# Changes to a minibinder against branched-chain-amino-acid aminotransferase

The target was branched-chain-amino-acid aminotransferase from Pancrustacea, possibly a single domain of it.

Target sequence: MKVAEKQDLQQVMWLYGEDHEITEVGTMNIFCFLTNEQGDRELVTPPLDGVILPGVTRRSILDLARQWGEFTVSERRLTMGEFVRASEQGRVIEMFGAGTACVVCPVERVRYMDRDIVIPTPDGDASLAHRILSTLSDIQYGRVEHPWSEPID

Starting binder sequence: MEELRRELEALLQRLAELTGAPPEPIEISGGNFIAGPPFAPPKDDPEQLERYRALKAEINATFERMARAAQ

Predicted complex (target, then binder):
């Protein structure tokens, strides 16, 4: 079997069991932002069930998104079947990994069997991934910019 | 690069043996992600789960080294 000359591929998306459950990307926890079948925006990350390593960034993202309260936040299974169907229906908005070295790392394309699944991540500031990264960074340094730390104005 | 490819191939063979999946090459190119072989280690078998985690970690690390070397 010869090496394919196709796409630039960097890391593995790890699958669990006969339902091809999405678990992690490389060493990172994974998040998928999609429009669910009820028409609601939903941020999905697989639950901690002993196969997925718990990440500090994963927990921070969950806490932040729940504080925002702007969309559904679910710690639930996401199978490749659901992901593929959502992608084909134009319902996948973003997918990103969360880890320590790359705090939030967008997933732009997934090779699965003979399919290339392209994720239409919005450019820059329009993306949820960028908003999360910016907000986490602001919280880390926000004590300097907090009103009580900069009440001078 | 040739040594890292041999190392990755050996790790993928061990993954095939652990998962029971046929040994299929994971295509090695930079840029994005490839779905790996599915596997269901028993959640209440800590030895098998640790073997799987350790092998995953080695594969992830080897991919990162190969991607960096290809730049």
């Amino acid at each position: 079997m010869k090496v394919a000359e196709k796409q630039d591929l960097q890391q593995v998306m790890w699958l669990y069991g006969e339902d091809h459950e999405i678990t992690e990307v490389g060493t990172m926890n994974i998040f998928c932002f999609l429009t669910n079948e009820q028409g609601d925006r939903e941020l999905v990350t697989p639950p901690l069930d002993g196969v997925i390593l718990p990440g500090v960034t994963r927990r921070s993202i969950l806490d932040l998104a729940r504080q925002w309260g702007e969309f559904t936040v679910s710690e639930r299974r996401l199978t490749m079947g659901e992901f593929v169907r959502a992608s084909e229906q134009g319902r996948v908005i973003e997918m990103f990994g969360a880890g320590t070295a790359c705090v939030v790392c967008p997933v732009e394309r997934v090779r699965y069997m003979d399919r290339d699944i392209v994720i239409p991540t919005p450019d820059g500031d329009a993306s949820l991934a960028h908003r999360i990264l910016s907000t986490l960074s602001d919280i880390q340094y926000g004590r300097v910019e907090h009103p009580w730390s900069e009440p001078i104005d | 690069m040739e040594e890292l490819r041999r190392e990755l191939e050996a790790l993928l063979q061990r993954l095939a043996e652990l998962t029971g999946a046929p040994p299929e090459p994971i295509e090695i190119s930079g840029g994005n992600f490839i779905a790996g072989p599915p596997f269901a280690p028993p959640k209440d078998d800590p030895e098998q789960l640790e073997r799987y985690r350790a092998l995953k970690a080695e594969i992830n690390a080897t991919f990162e080294r190969m991607a960096r070397a290809a730049q």

All structures and effects on binding reported here were computed, not measured.

Step 1. I26L/F33A/F39Y/I59V was predicted to strengthen binding. On the binder's strand, F33 had rested against target Q11, V25 and V107; A33 lay against M13 instead and kept the backbone hydrogen bonds to R109 and R111, so that pairing did not need the ring. In the binder's loops, L26 grazed target V12, while Y39 gained packing on W14 and kept the backbone bond to G17 but not to L15. V59, in the second helix, met W14 as I59 had. No single change could be credited, and the combination became the current lead.

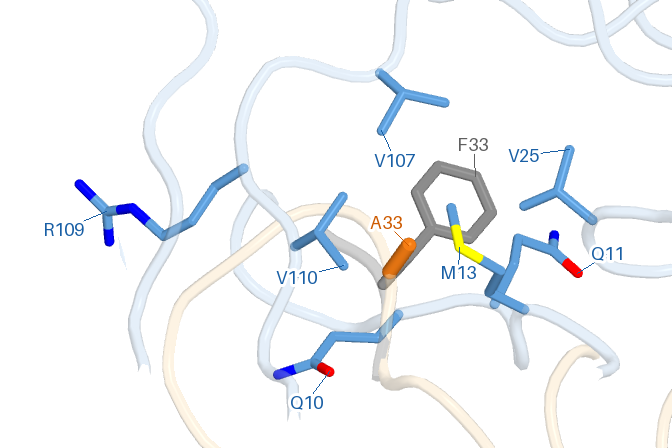
Binder change F33A near target Q11, M13, V25 and V107, with the old side chain in gray, the new one in orange and target residues in blue. Throughout, dashed lines are the polar contacts of just the one model drawn; some don't hold up in repeat predictions, and the text doesn't count them.

Step 2. With S29Y/N60P, predicted affinity fell. Binder loop residue Y29 kept its backbone bond to target Q10 and added packing and a hydrogen bond with R111. In the second helix, P60 still lay against target W14, G26 and T27, but lacked the hydrogen bonds N60 had made to W14 and the G26 backbone. Proline has no side-chain amide and tends to distort helices, which may have outweighed any gain at position 29. The pair was dropped.

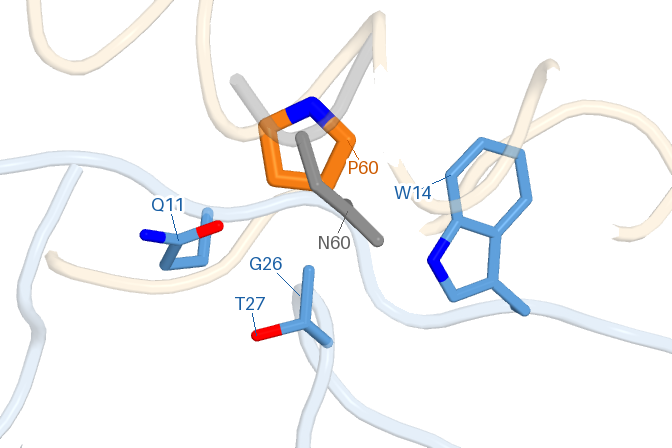
Binder change N60P beside target W14, G26 and T27.

Step 3. I34M/A40S was predicted to be tolerated, leaving binding about the same. On the binder's strand, M34 reproduced the packing of I34 on target Q10 and its backbone bonds to Q11 and M13. Loop residue S40 stayed against target Y16 and added a hydrogen bond to the G17 backbone. With only small contacts gained and lost elsewhere, the swaps looked conservative, and the current lead stood.

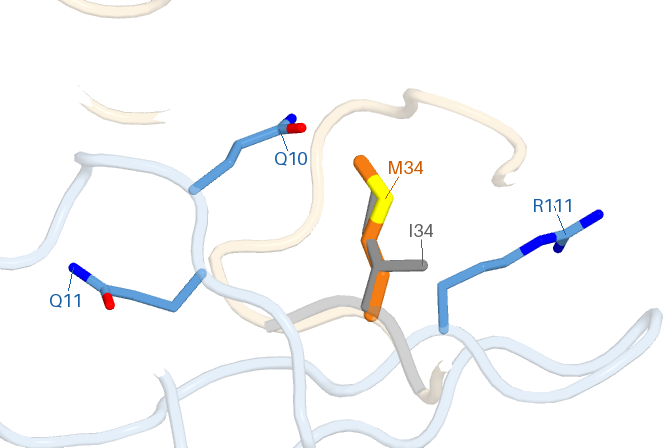
Binder change I34M near target Q10, Q11 and R111.

Step 4. N32F was expected to be a weaker binder. N32, in the loop just before the binder's strand, had made backbone bonds with target Q11 and R109, packed against V107 and E108, and offered a further hydrogen bond to the R109 backbone. F32 kept only the link to Q11. A small amide probably suited this stretch of exposed target backbone better than a bulky ring unable to bond with it, and N32 was retained.

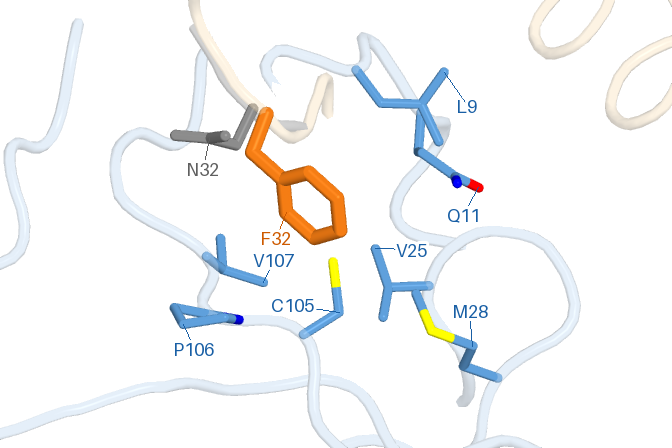
Binder change N32F near target Q11, P106 and V107.

Step 5. N32R/A33W/P37M/K56L was predicted to impair binding severely. No reliable bound arrangement emerged, so only the old contacts could be read. Binder N32 and A33 had paired with the target backbone around R109, P37 had brushed L15, and K56 in the second helix had packed on W14 and formed a salt bridge with E24. Crowding at the strand and loss of that charge were both plausible causes, but could not be separated. The set was discarded.

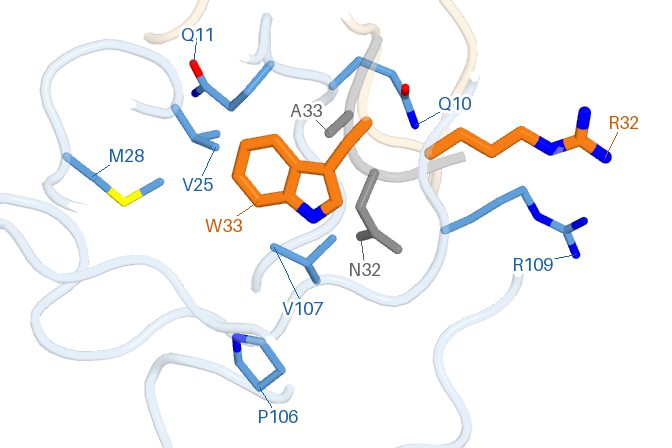
Binder changes A33W and N32R near target Q11, V25, V107 and R109.

Step 6. P37E/Y39L was predicted to weaken binding, and its placement on the target was uncertain. In the current lead's loop, P37 had only skimmed target L15, while Y39 had packed on W14 and bonded to the G17 backbone. Losing proline's rigidity or tyrosine's ring might have loosened this loop, though no dependable new contacts were available to check. Neither change was kept.

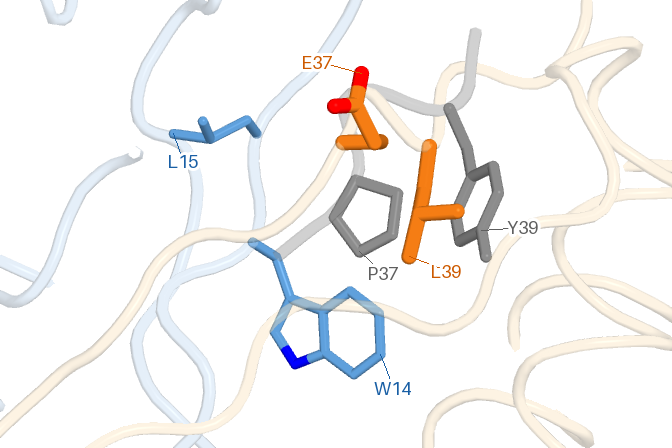
Binder changes Y39L and P37E, laid onto the earlier design's pose, near target W14 and L15.

Step 7. Under P37F/K43N, predicted affinity dropped. Binder loop residue K43 had lain along target Y16, D49 and V51, forming a salt bridge with D49; the shorter, neutral N43 held no lasting contact. F37 made only glancing contact with target V12 and M13. The binder also shifted, losing the backbone bonds from its N32 to target Q11 and from its A33 to R109. The missing charge pair was a plausible contributor, although F37 could also have caused the shift. The current lead stayed.

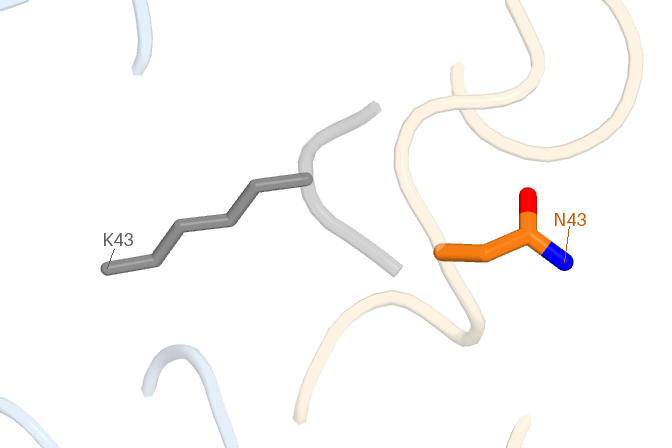
Binder change K43N, with the old binder laid onto the new pose and no target residue close enough to be drawn.

Step 8. K56N was predicted to be highly damaging. The variant had no trustworthy pose, but this lone change pinned the loss on binder position 56. Lysine had laid its long hydrocarbon stem against target W14 and paired its charged tip with E24. Asparagine, being short and neutral, was probably unable to fill either role, so K56 remained.

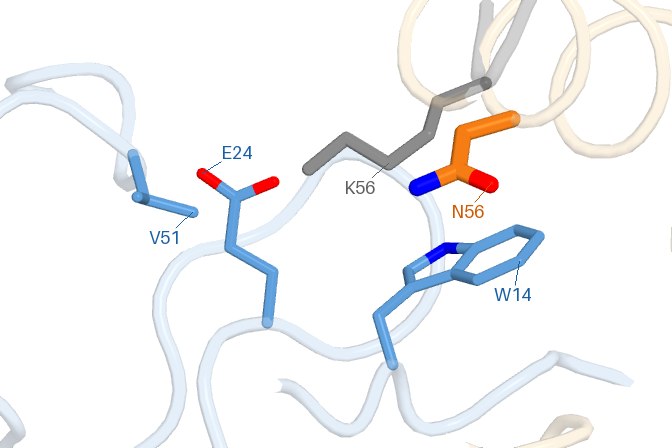
Binder change K56N near target W14, E24 and V51.

Step 9. K56Y/N60E was expected to be a much weaker binder, and it could not be placed with confidence. Both changes fell on the face of the binder's second helix that had covered target W14. Tyrosine could not replace the salt bridge to target E24, and glutamate could not donate a hydrogen bond to the G26 backbone as N60 had. Either deficit might have been enough, and the pair was set aside.

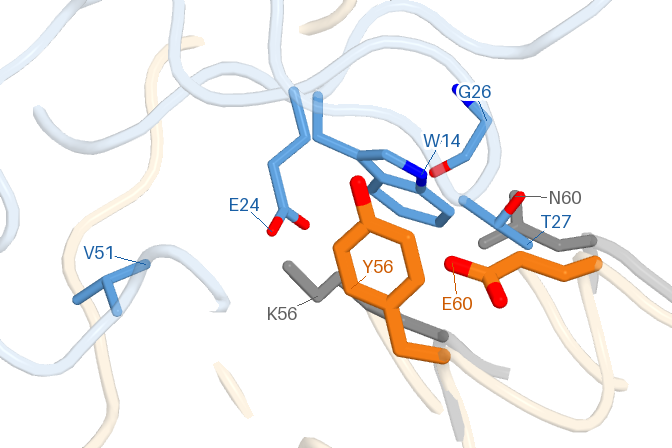
Binder changes K56Y and N60E, laid onto the earlier design's pose, near target W14, E24, G26 and T27.

Step 10. With N60H/Q71Y, predicted affinity fell steeply. No credible complex was obtained. Binder N60 had fitted against target W14, G26 and T27, and Q71, at the binder's C-terminus, had made a backbone hydrogen bond to target K6. Histidine can form hydrogen bonds, but its ring may have been too large for the site; a contribution from Y71 could not be excluded. The current lead was unchanged.

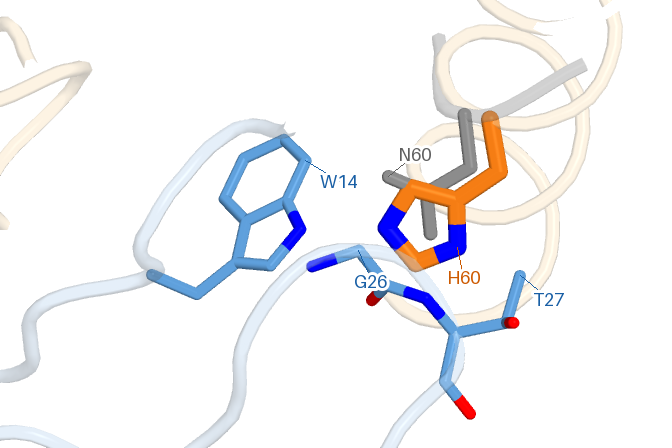
Binder change N60H, laid onto the earlier design's pose, near target W14, G26 and T27.

Step 11. I34T was predicted to improve binding greatly. On the binder's strand, I34 had merely packed against target Q10, whereas T34 hydrogen-bonded to it and preserved the backbone bonds with Q11 and M13. Nearby, binder L26 settled on target V12, N32 gained a bond to the P106 backbone, and A33 moved from M13 to V110, while N32 lost its packing on E108. Threonine keeps the branched shape that favors strands, and its small polar side chain probably suited this spot better than isoleucine or methionine. The variant became the current lead.

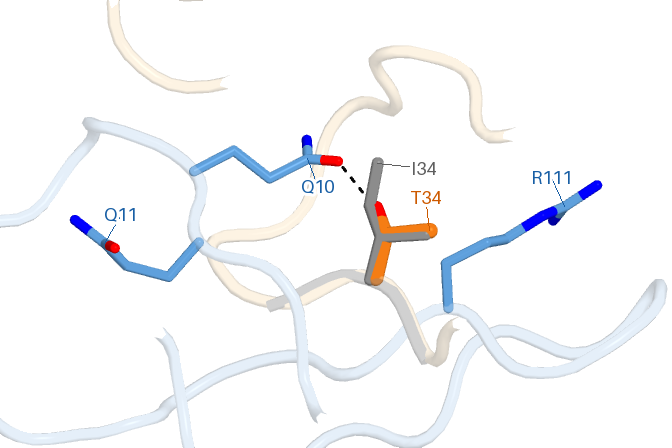
Binder change I34T near target Q10, Q11 and R111.

Step 12. P23Y/E64L was predicted to be advantageous. Binder loop position 23 had no persistent target contact before or after. In the second helix, E64 had also lacked a stable partner in the current lead, but L64 packed on target L9, as binder A67 now did too. This hydrophobic patch offered a possible explanation, though an indirect effect of Y23 was not ruled out. Both changes were carried forward.

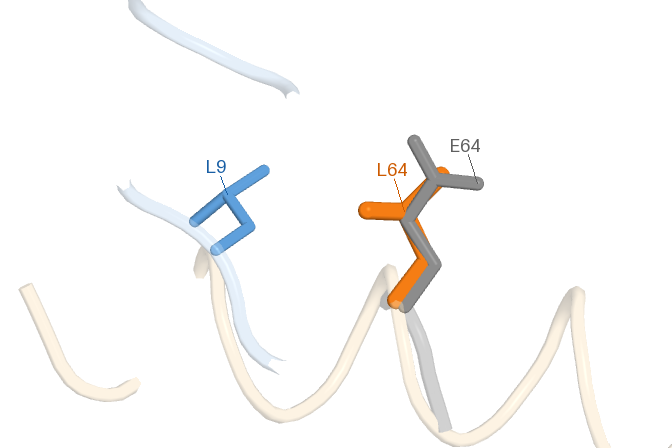
Binder change E64L beside target L9.

Step 13. Y39W/K56R/V59I/L64A was predicted to weaken binding sharply. Binder R56 preserved both the packing on target W14 and the salt bridge to E24, and I59 still met W14. However, W39 lost tyrosine's contacts with target W14 and G17 and only brushed L15, while A64 left L9 and grazed Q10. Binder S29 and T34 also lost hydrogen bonds to target Q10, and N60 came away from T27. The damage seemed spread across the interface, and an intact salt bridge did not prevent it. The set was rejected.

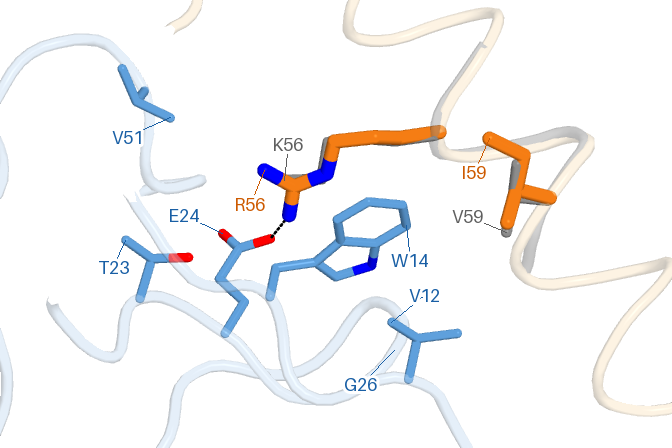
Binder changes K56R and V59I near target V12, W14 and E24.

Step 14. N32V/P38H/L49Q/K56L was predicted to be strongly damaging, and gave no dependable pose. The changes removed the binder N32 amide that had bonded to the target backbone at P106, E108 and R109, the P38 ring that had rested on L15 and H20, and the K56 charge facing E24. L49, in the binder's second helix, had only skirted target G50 and V51. The earlier single changes made positions 32 and 56 the likeliest causes. Nothing was carried forward.

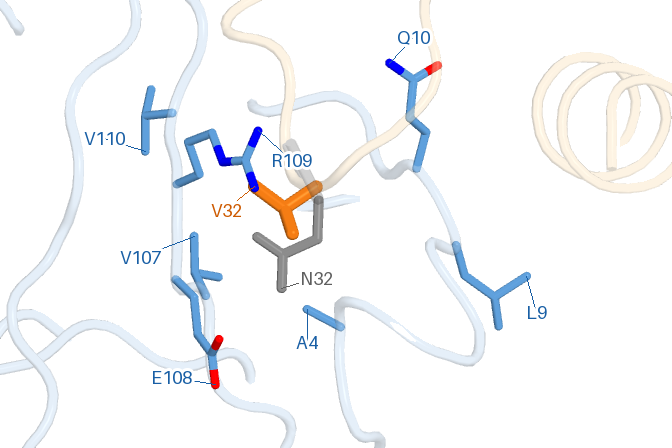
Binder change N32V near target V107, E108 and R109.

Step 15. Y39T/L49I was predicted to impair binding. Binder T39 made backbone bonds to target L15 and G17 but gave up the packing on W14. I49 sat more firmly on target V51 than L49 had, and binder Y52 joined it there. Elsewhere, binder A35 lost target L15, P38 lost its backbone bond to G17, and A67 lost L9. These losses apparently outweighed the gains, perhaps because tyrosine had helped position the loop. The current lead was kept.

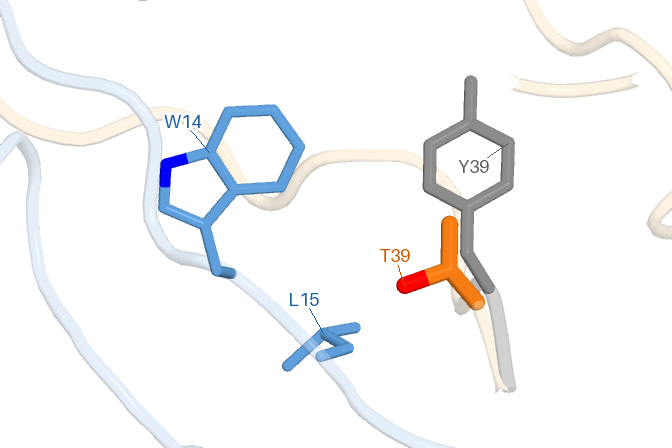
Binder change Y39T near target W14 and L15.

Step 16. L64V left predicted affinity essentially unchanged. The shorter V64 no longer held on to target L9, nor did binder A67, and the hydrogen bonds from binder G31 and T34 to target Q10 disappeared, while P38 gained packing on G17. The contacts did not explain the neutral result, which cautioned against attributing the earlier gains solely to L9 packing or to the T34 bond with Q10. L64 was retained.

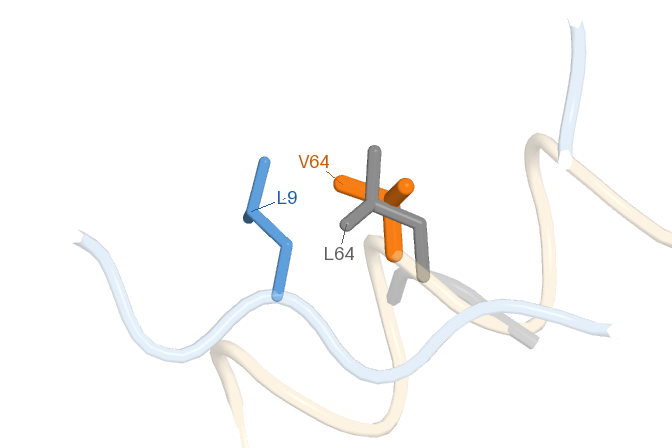
Binder change L64V beside target L9.

The best design carried P23Y/I26L/F33A/I34T/F39Y/I59V/E64L. It had a confidently modelled interface and was expected to be a much stronger binder than the starting design.

Final binder sequence: MEELRRELEALLQRLAELTGAPYEPLEISGGNATAGPPYAPPKDDPEQLERYRALKAEVNATFLRMARAAQ

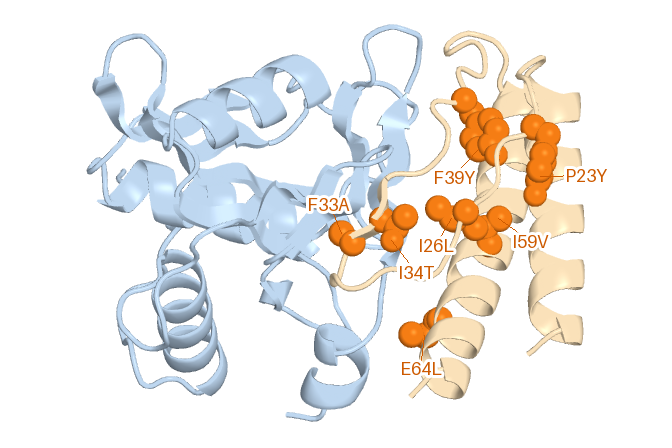
The whole final complex, with the target in pale blue, the binder in pale orange and the side chains that differ from the start as orange spheres.

For this target, the predictions favored a binder whose residues 32 to 36 paired backbone to backbone with target Q11 and M13 on one side and R109 and R111 on the other. Small side chains suited that segment: asparagine at 32 for the exposed target backbone, alanine at 33, and above all threonine at 34 beside target Q10, the clearest gain from a single change.

They also favored surrounding target W14 with binder L15, Y39, K56, V59 and N60. Lysine at 56 supplied both length and a charge for target E24, and asparagine at 60 supplied a compact amide for W14 and the G26 backbone. Binder K43 opposite target D49 appeared worth keeping, while either leucine or valine served at 64.

The predictions argued most directly against a bulky ring at 32 and a short neutral residue at 56. Every variant that replaced binder P37, Y39 or N60 also fared worse, although those changes always came with others, so their individual costs remained uncertain.